The target is 5-formyltetrahydrofolate cyclo-ligase from Eubacteriales.

Target sequence: MCTDKKTLRGRYLAERASLSAAEKQAIDRAIAQNILQSEFYQQAECIFCYVSTAEEIDTRMVLENALASGRTVCVPLCGKDGSMTARKITALSELRTGHYGILEPSDTAPEIAPENIDLILAPALSCDRKGYRLGYGGGYYDRFLSRTNAVCAALCASQRMSATLPREVFDRRCHYIITEREVLRTDESR

Starting minibinder sequence: MIRFESFDELSKFLPEQVALYEEFFGEPPEVLKALGNSSNPDDRERFQRIGNALFELAIADYLENQ

This is the structural model for those sequences.
């Protein structure tokens, strides 16, 4: 496989934009249920989860459940320097429209140290069965994952699973891939 | 999300990504132009979703080059 990441991102972004609203809603609901029923979610006291855009796998149901159950919930705040920090929220209403219209936590929200996170729910345009993700670029999650021992689960529609994604030296594997059809454990070494 | 009111607006904002439309969406650029110039609500919605996808591609390209 020789297709570069830029070409793959364009392909998957276009495919995602073509999915019907009804199909997306069904996929989103099933993934959320698979997360909520998983042992790694039920045991996690501190969850770091992205705040989904309209096109991403929807994380609102999971975020609301985690907040309602009294867990510590943090969401990403990305800096101009390429950094990503985990910021504690106590309600989705604390999120503000940030750069490019994406919801972000306040820059005064308390930071949660990466080593104190139990579960990371990560976005992906595609995943392979070895646990590698095709993200949006920038390497935010790969760098963040190097600073924590949290369980990492990537959210991906089953039809966007790839046989083998291109990888680079610093790409990090997720421990699980969560699709609408399964919770895939990726515990094979390299 | 950023709203794109017309094909001309989208083309000015994301010229490189609009040039890639046919490659990634599999349709000729005239389709995108027609969607952007349409008053049909379904076409407006499709145009916006395509614009969002092209914008995300631009962001990904920018972040990759940091």
């Amino acid at each position: 496989m020789c297709t570069d990441k830029k070409t793959l991102r364009g392909r998957y972004l276009a495919e995602r934009a073509s999915l019907s609203a009804a199909e997306k809603q069904a996929i989103d609901r099933a993934i959320a249920q698979n997360i909520l029923q998983s042992e790694f979610y039920q045991q996690a006291e501190c969850i770091f989860c992205y705040v989904s855009t309209a096109e991403e796998i929807d994380t609102r149901m999971v975020l609301e459940n985690a907040l309602a159950s009294g867990r510590t919930v943090c969401v990403p705040l990305c800096g101009k320097d390429g950094s990503m920090t985990a910021r504690k929220i106590t309600a989705l209403s604390e999120l503000r429209t940030g750069h490019y219209g994406i919801l972000e936590p306040s820059d005064t929200a308390p930071e949660i140290a990466p080593e104190n996170i139990d579960l990371i729910l990560a976005p992906a345009l595609s995943c392979d069965r070895k646990g590698y993700r095709l993200g949006y670029g920038g390497g935010y999650y790969d760098r963040f994952l190097s600073r924590t021992n949290a369980v990492c689960a990537a959210l991906c529609a089953s039809q966007r699973m790839s046989a083998t994604l291109p990888r680079e030296v610093f790409d990090r594997r997720c421990h699980y891939i969560i699709t609408e059809r399964e919770v895939l454990r990726t515990d094979e070494s390299r | 999300m950023i709203r794109f009111e017309s094909f001309d607006e989208l083309s000015k904002f994301l010229p490189e990504q609009v040039a890639l439309y046919e490659e990634f969406f599999g349709e000729p650029p005239e389709v995108l132009k027609a969607l952007g110039n349409s008053s049909n609500p379904d076409d407006r919605e499709r145009f916006q979703r395509i614009g969002n996808a092209l914008f995300e591609l631009a962001i990904a390209d920018y972040l990759e080059n940091q």

All structures and effects on binding here are a model's predictions, presumably reasonable but never measured.

The first design carries F24M, D61E and L63N, and is predicted to bind far more tightly than the starting sequence. On binder helix 4, N63 trades leucine's packing against target Y140 for a hydrogen bond to the Y136 backbone and contact with G137. The longer E61 keeps the salt bridge to target K6 and now packs against it too, while binder E64 gains a hydrogen bond to the target's G138 backbone. On helix 2, M24 retains target G10 but leaves T7. The added polar contacts may explain the gain, though no single substitution can be credited. This design becomes the parent sequence.

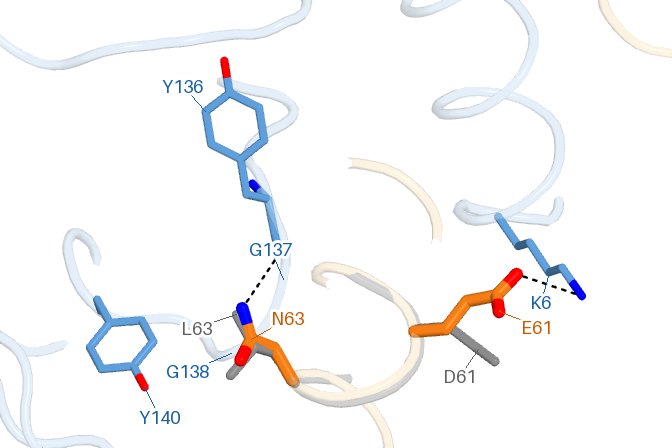
L63N and D61E near target K6, Y136, G137 and Y140, with old side chains gray, new ones orange and target residues blue. In every panel, a dashed line is a polar contact in that particular model; the discussion ignores those that don't recur across predictions.

M1F, E61A and N63Q together are predicted to be highly unfavorable, and the model cannot place the binder reliably. In the parent sequence, M1 contacts target T53 and G101, E61 pairs with K6, and N63 bonds to the Y136 backbone. Alanine cannot form a salt bridge, and glutamine may overshoot the backbone.

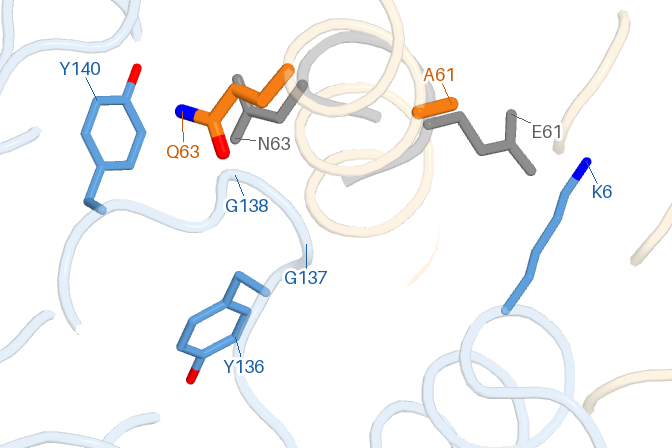
N63Q and E61A with target K6, Y136, G137 and Y140.

For R46F, E56Y and A60Y, the model gives severely impaired binding, with no dependable complex. Binder R46 has no stable contact at this stage, but E56 pairs with target R16 and packs on L13, and A60 rests on Y136. Removing a charge partner while adding bulky rings probably disrupts this face of helix 4.

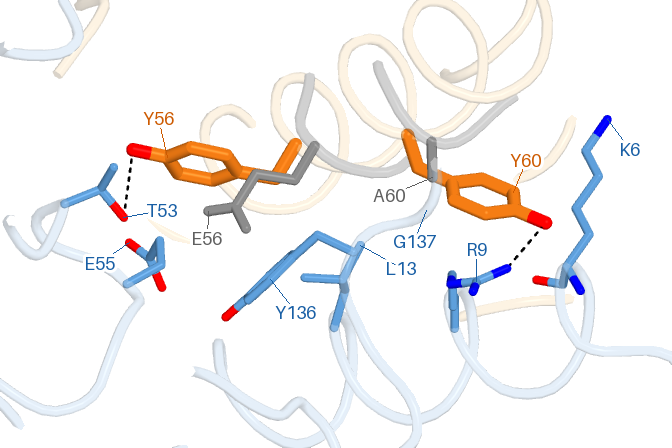
E56Y and A60Y with target R9, L13, E55 and Y136.

Predicted affinity decreases with R46T, F55M and N63Y. Binder position 46 still has no steady partner, and M55 packs on target Y100 as phenylalanine does. Y63 reaches target C78, I102 and Y140 but gives up the Y136 hydrogen bond. Although packing appears elsewhere, binder M1 and R49 lose hydrogen bonds to target G101 and A17. The new packing seems a poor exchange for these polar contacts.

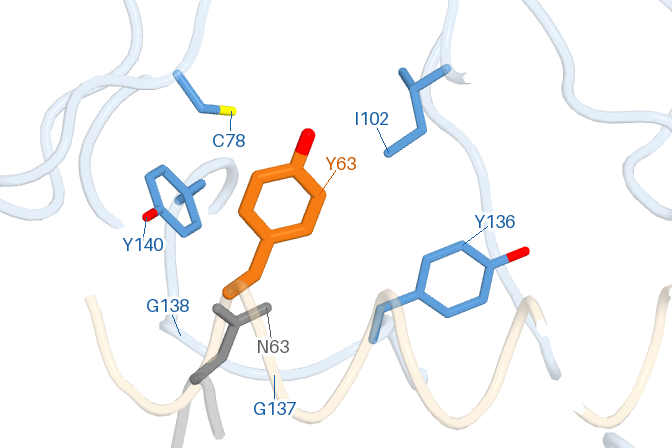
N63Y with target C78, I102, Y136 and Y140.

The design with F25Y, A60E and E61H is expected to bind much less strongly than the parent sequence, and its placement is uncertain. Binder F25 normally lies on target A14 and A17, which offer little to a hydroxyl. A60E puts a charge where a methyl group meets target Y136, and histidine cannot replace the acid that pairs with K6. Any of these could contribute.

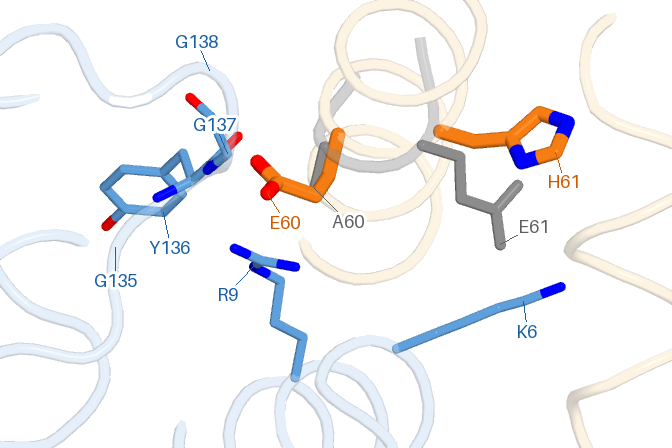
A60E and E61H, overlaid on the parent sequence's pose, with target K6, R9 and Y136.

With M1H, M24S and F25W, the binder appears in the model to bind far less tightly, and no clear binding mode emerges. Besides altering the N-terminal contact with target T53, these substitutions reshape the helix 2 patch over target G10, A14 and A17. Serine may be too short there, or tryptophan too large.

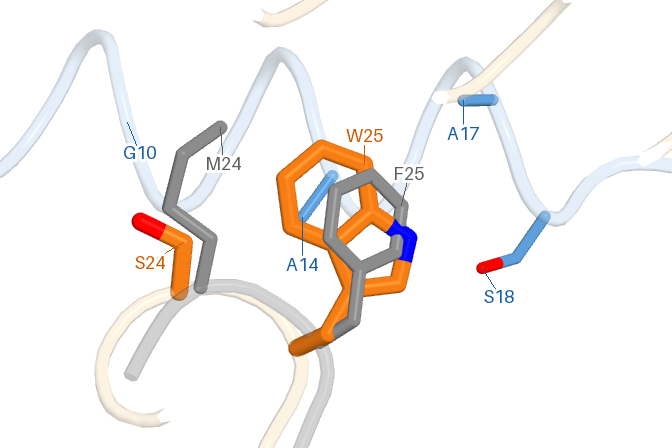
F25W and M24S with target G10, A14, A17 and S18.

A60Y alone gives weaker predicted binding than the parent sequence. Alanine touches only target Y136, whereas tyrosine also packs on K6, R9 and G137 and hydrogen-bonds to R9. However, binder M1 loses its bond to target G101, R49 its packing on E55, and N63 its packing on G137. The ring probably shifts the binder, so a residue can gain contacts at its neighbors' expense.

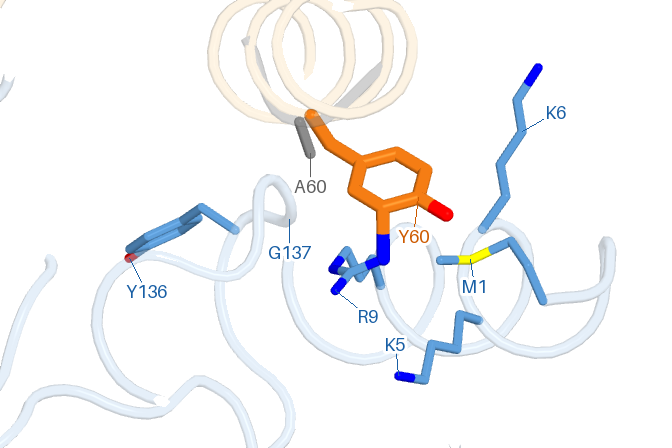
A60Y with target K6, R9, Y136 and G137.

E64D is computed to be favorable. Like glutamate, aspartate pairs with target R9, packs on G137 and hydrogen-bonds to the G138 backbone, while binder R49 loses its packing on target E55. The contacts do not explain the gain, though a shorter acid may sacrifice less flexibility to make the same bonds. D64 joins the parent sequence.

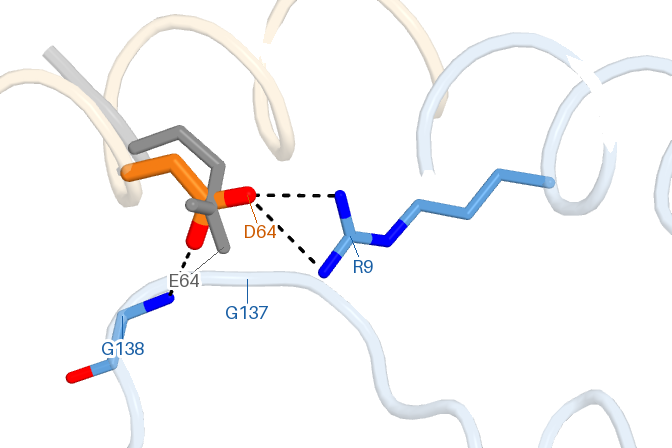
E64D with target R9, G137 and G138.

The model returns strongly impaired binding for E56K, A60E and Q66S, without a trustworthy pose. Binder position 56 now presents a positive charge to its former salt-bridge partner, target R16, and glutamate may crowd the site where A60 meets target R9 and Y136. Binder Q66 only grazes target K80, so it seems the least likely cause.

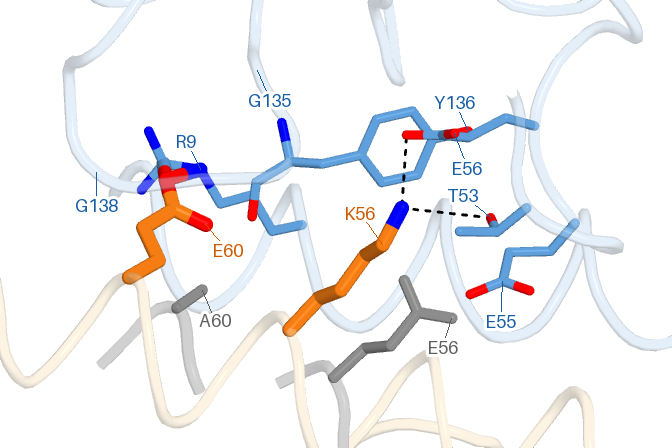
E56K and A60E with target R9, T53, E55 and Y136.

Predicted affinity is essentially maintained with K12E. This position on binder helix 1 makes no lasting target contact as either lysine or glutamate, which probably explains why reversing its charge matters so little. The parent sequence keeps K12.

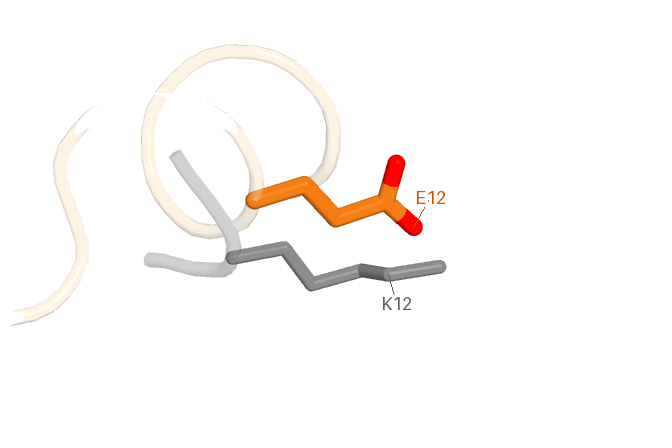
K12E, with no target residue near enough to draw.

The design with R3F, Q17Y and E23K is expected to bind more strongly than the parent sequence. Binder positions 3 and 17 have no steady target contact before or after, and position 23 only brushes target T7 either way. The interface contacts offer no explanation, and an effect on the binder's own fold is only a possibility. All three substitutions are carried forward.

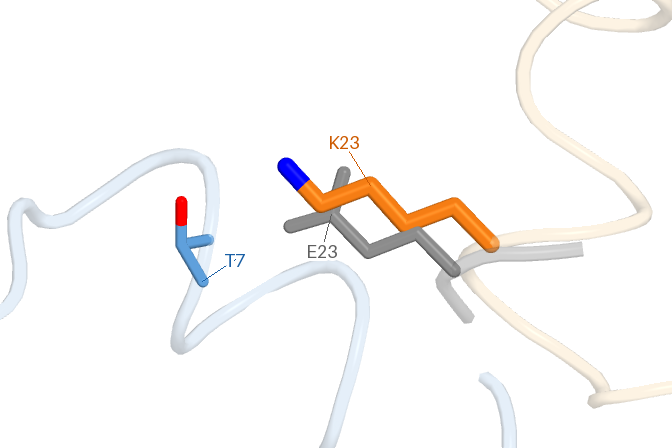
E23K beside target T7.

With M24I, R49K and L57I, modelled binding looks far weaker, and the complex is poorly defined. In the parent sequence, R49 hydrogen-bonds to the target backbone at R16, A17 and L19 and pairs with E55, a network that lysine can hardly reproduce. Binder M24 covers target G10, and L57 packs on R9, G10 and L13. Isoleucine branches close to the backbone and may fit these sites badly.

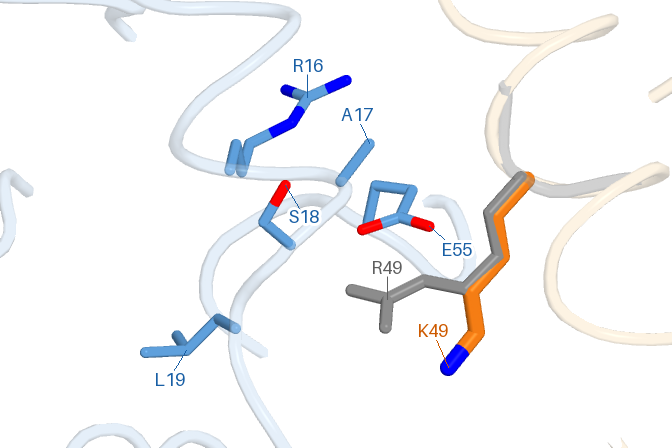
R49K, overlaid on the parent sequence's pose, with target R16, A17, L19 and E55.

Set against the parent sequence, the design with F25Y, E61D and D64I is a much weaker predicted binder, with no reliable placement. Isoleucine cannot make D64's salt bridge to target R9 or its side-chain hydrogen bonds. The acid facing target K6 is also shortened, and a hydroxyl is added by the nonpolar A14 and A17. Losing the charge at binder position 64 is a plausible cause, but is not tested alone.

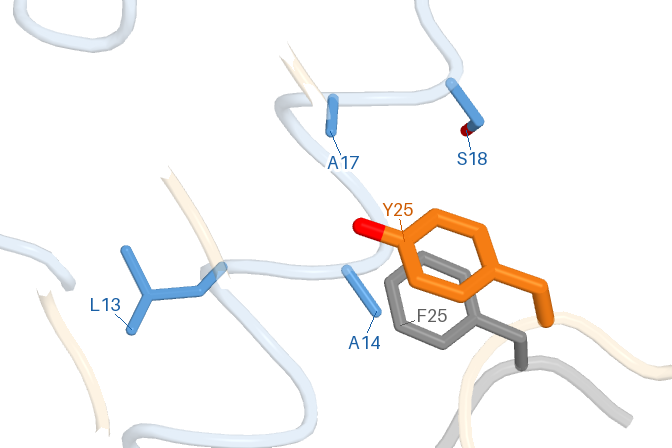
F25Y with target L13, A14, A17 and S18.

R49Q, E56D and I59L are predicted to be very unfavorable together, leaving the pose unresolved. Glutamine lacks the charge that pairs binder R49 with target E55. Aspartate may fall short of target R16 and L13, and leucine changes the shape presented to Y100. Even conservative substitutions may be costly in combination.

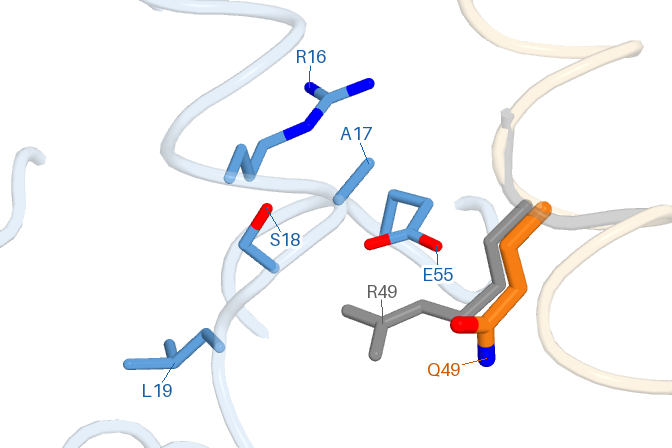
R49Q, overlaid on the parent sequence's pose, with target R16, A17, L19 and E55.

For R49K alone, the model indicates impaired binding. Lysine still packs on target A17 and bonds to the L19 backbone, but the hydrogen bonds to R16 and A17 and the salt bridge to E55 disappear. Binder R46 also stops packing on target S18. Positive charge alone seems insufficient: arginine's broad guanidinium group can reach several acceptors at once.

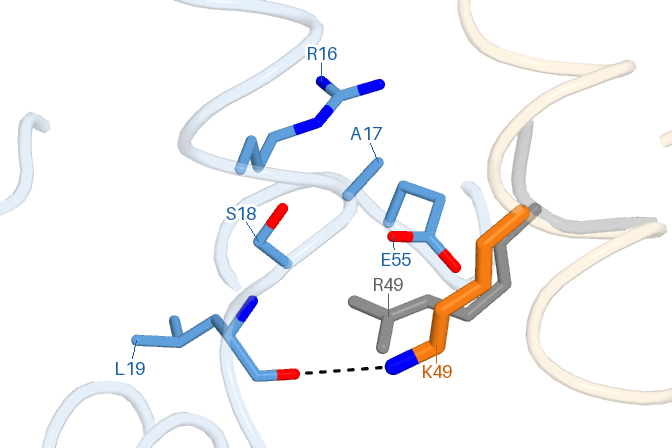
R49K with target R16, A17, L19 and E55.

Computed affinity falls sharply with E61D, N63L and D64E. The salt bridges to target K6 and R9 survive, and L63 packs on G137 as asparagine does. Yet binder position 64 no longer packs on G137, and A60 loses contact with target R9 and Y136. The end of helix 4 may be seated less closely, despite keeping its charge pairs.

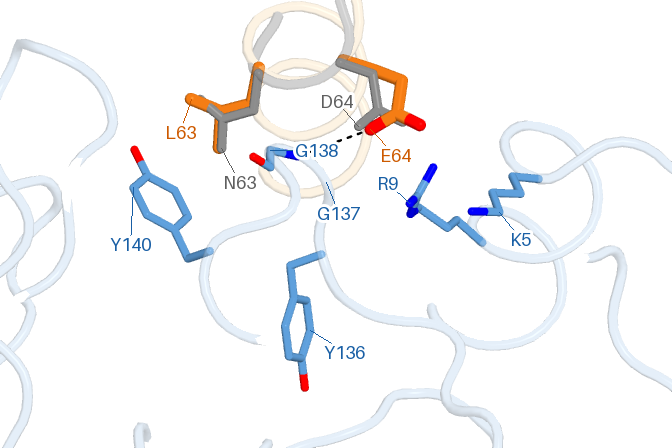
D64E and N63L with target R9, Y136, G137 and G138.

M24F, N63L and D64E restore three starting residues, and the design is expected to bind less strongly than the parent sequence. F24 regains target T7 and L63 touches G137 and G138, but binder F25 loses target A17. E64 keeps its R9 salt bridge, but bonds to G137 instead of G138 and approaches the like-charged target E168. The decline is smaller than in the previous design, which shares N63L and D64E, hinting that E61D costs more than M24F.

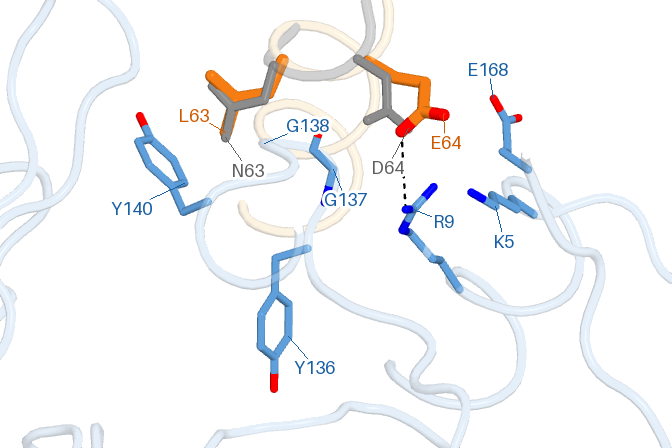
D64E and N63L with target R9, G137, G138 and E168.

With M24Y, R46K and A60Y, the binder appears to bind far less tightly in the prediction. Y24 adds contact with target T7, and Y60 adds L13 and L125. In the current parent sequence, however, R46 hydrogen-bonds to target S18 and the A17 backbone, and lysine holds neither. That loss probably compounds the cost of A60Y, which is already unfavorable alone.

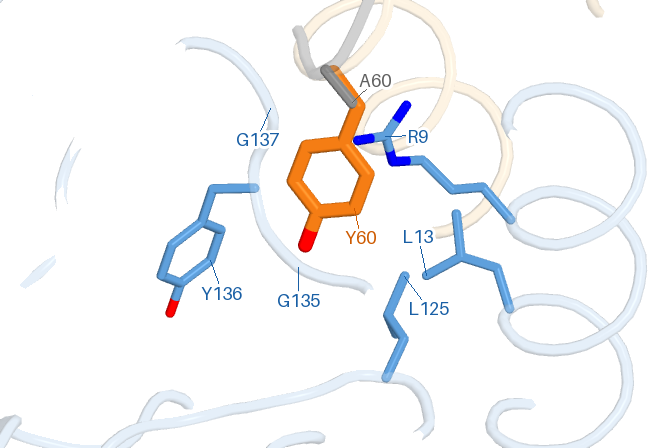
A60Y with target R9, L13, L125 and Y136.

The best design overall carries R3F, Q17Y, E23K, F24M, D61E, L63N and E64D. It has a confidently modelled interface and is predicted to bind far better than the starting sequence.

Final sequence: MIFFESFDELSKFLPEYVALYEKMFGEPPEVLKALGNSSNPDDRERFQRIGNALFELAIAEYNDNQ

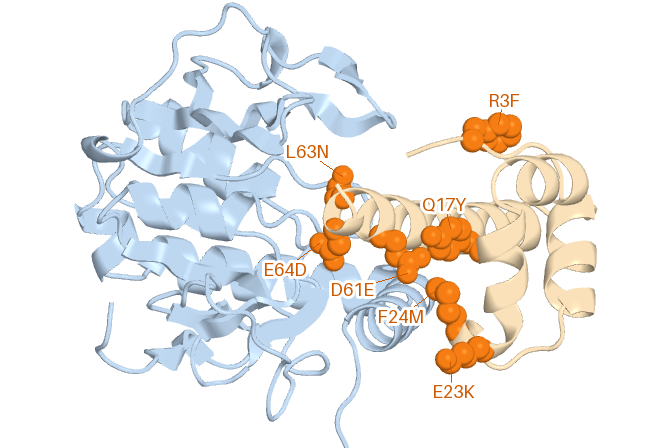
The final complex, with the target pale blue, the binder pale orange and side chains that differ from the start as orange spheres.

For this target, the predictions favor an interface carried by binder helix 4, with polar residues of the right reach. Arginine at position 49 engages the target backbone at R16, A17 and L19 along with E55, supported by binder R46 at target S18. Acids meet the target's basic residues: binder E56 at R16, E61 at K6, and D64, preferred over glutamate, at R9. Binder N63 and D64 lie against the target's glycine-rich loop around G137.

Nonpolar residues complete the fit, with binder A53 and L57 on target L13, F55 and I59 on Y100, a small A60 against R9 and Y136, and M24 and F25 over G10, A14 and A17. The evidence for most of these preferences comes from combined substitutions or modelled contacts alone. The clearest things to avoid are tyrosine at binder position 60 and lysine at 49. More tentatively, the predictions disfavor removing the interface acids or adding bulky rings merely to gain contacts.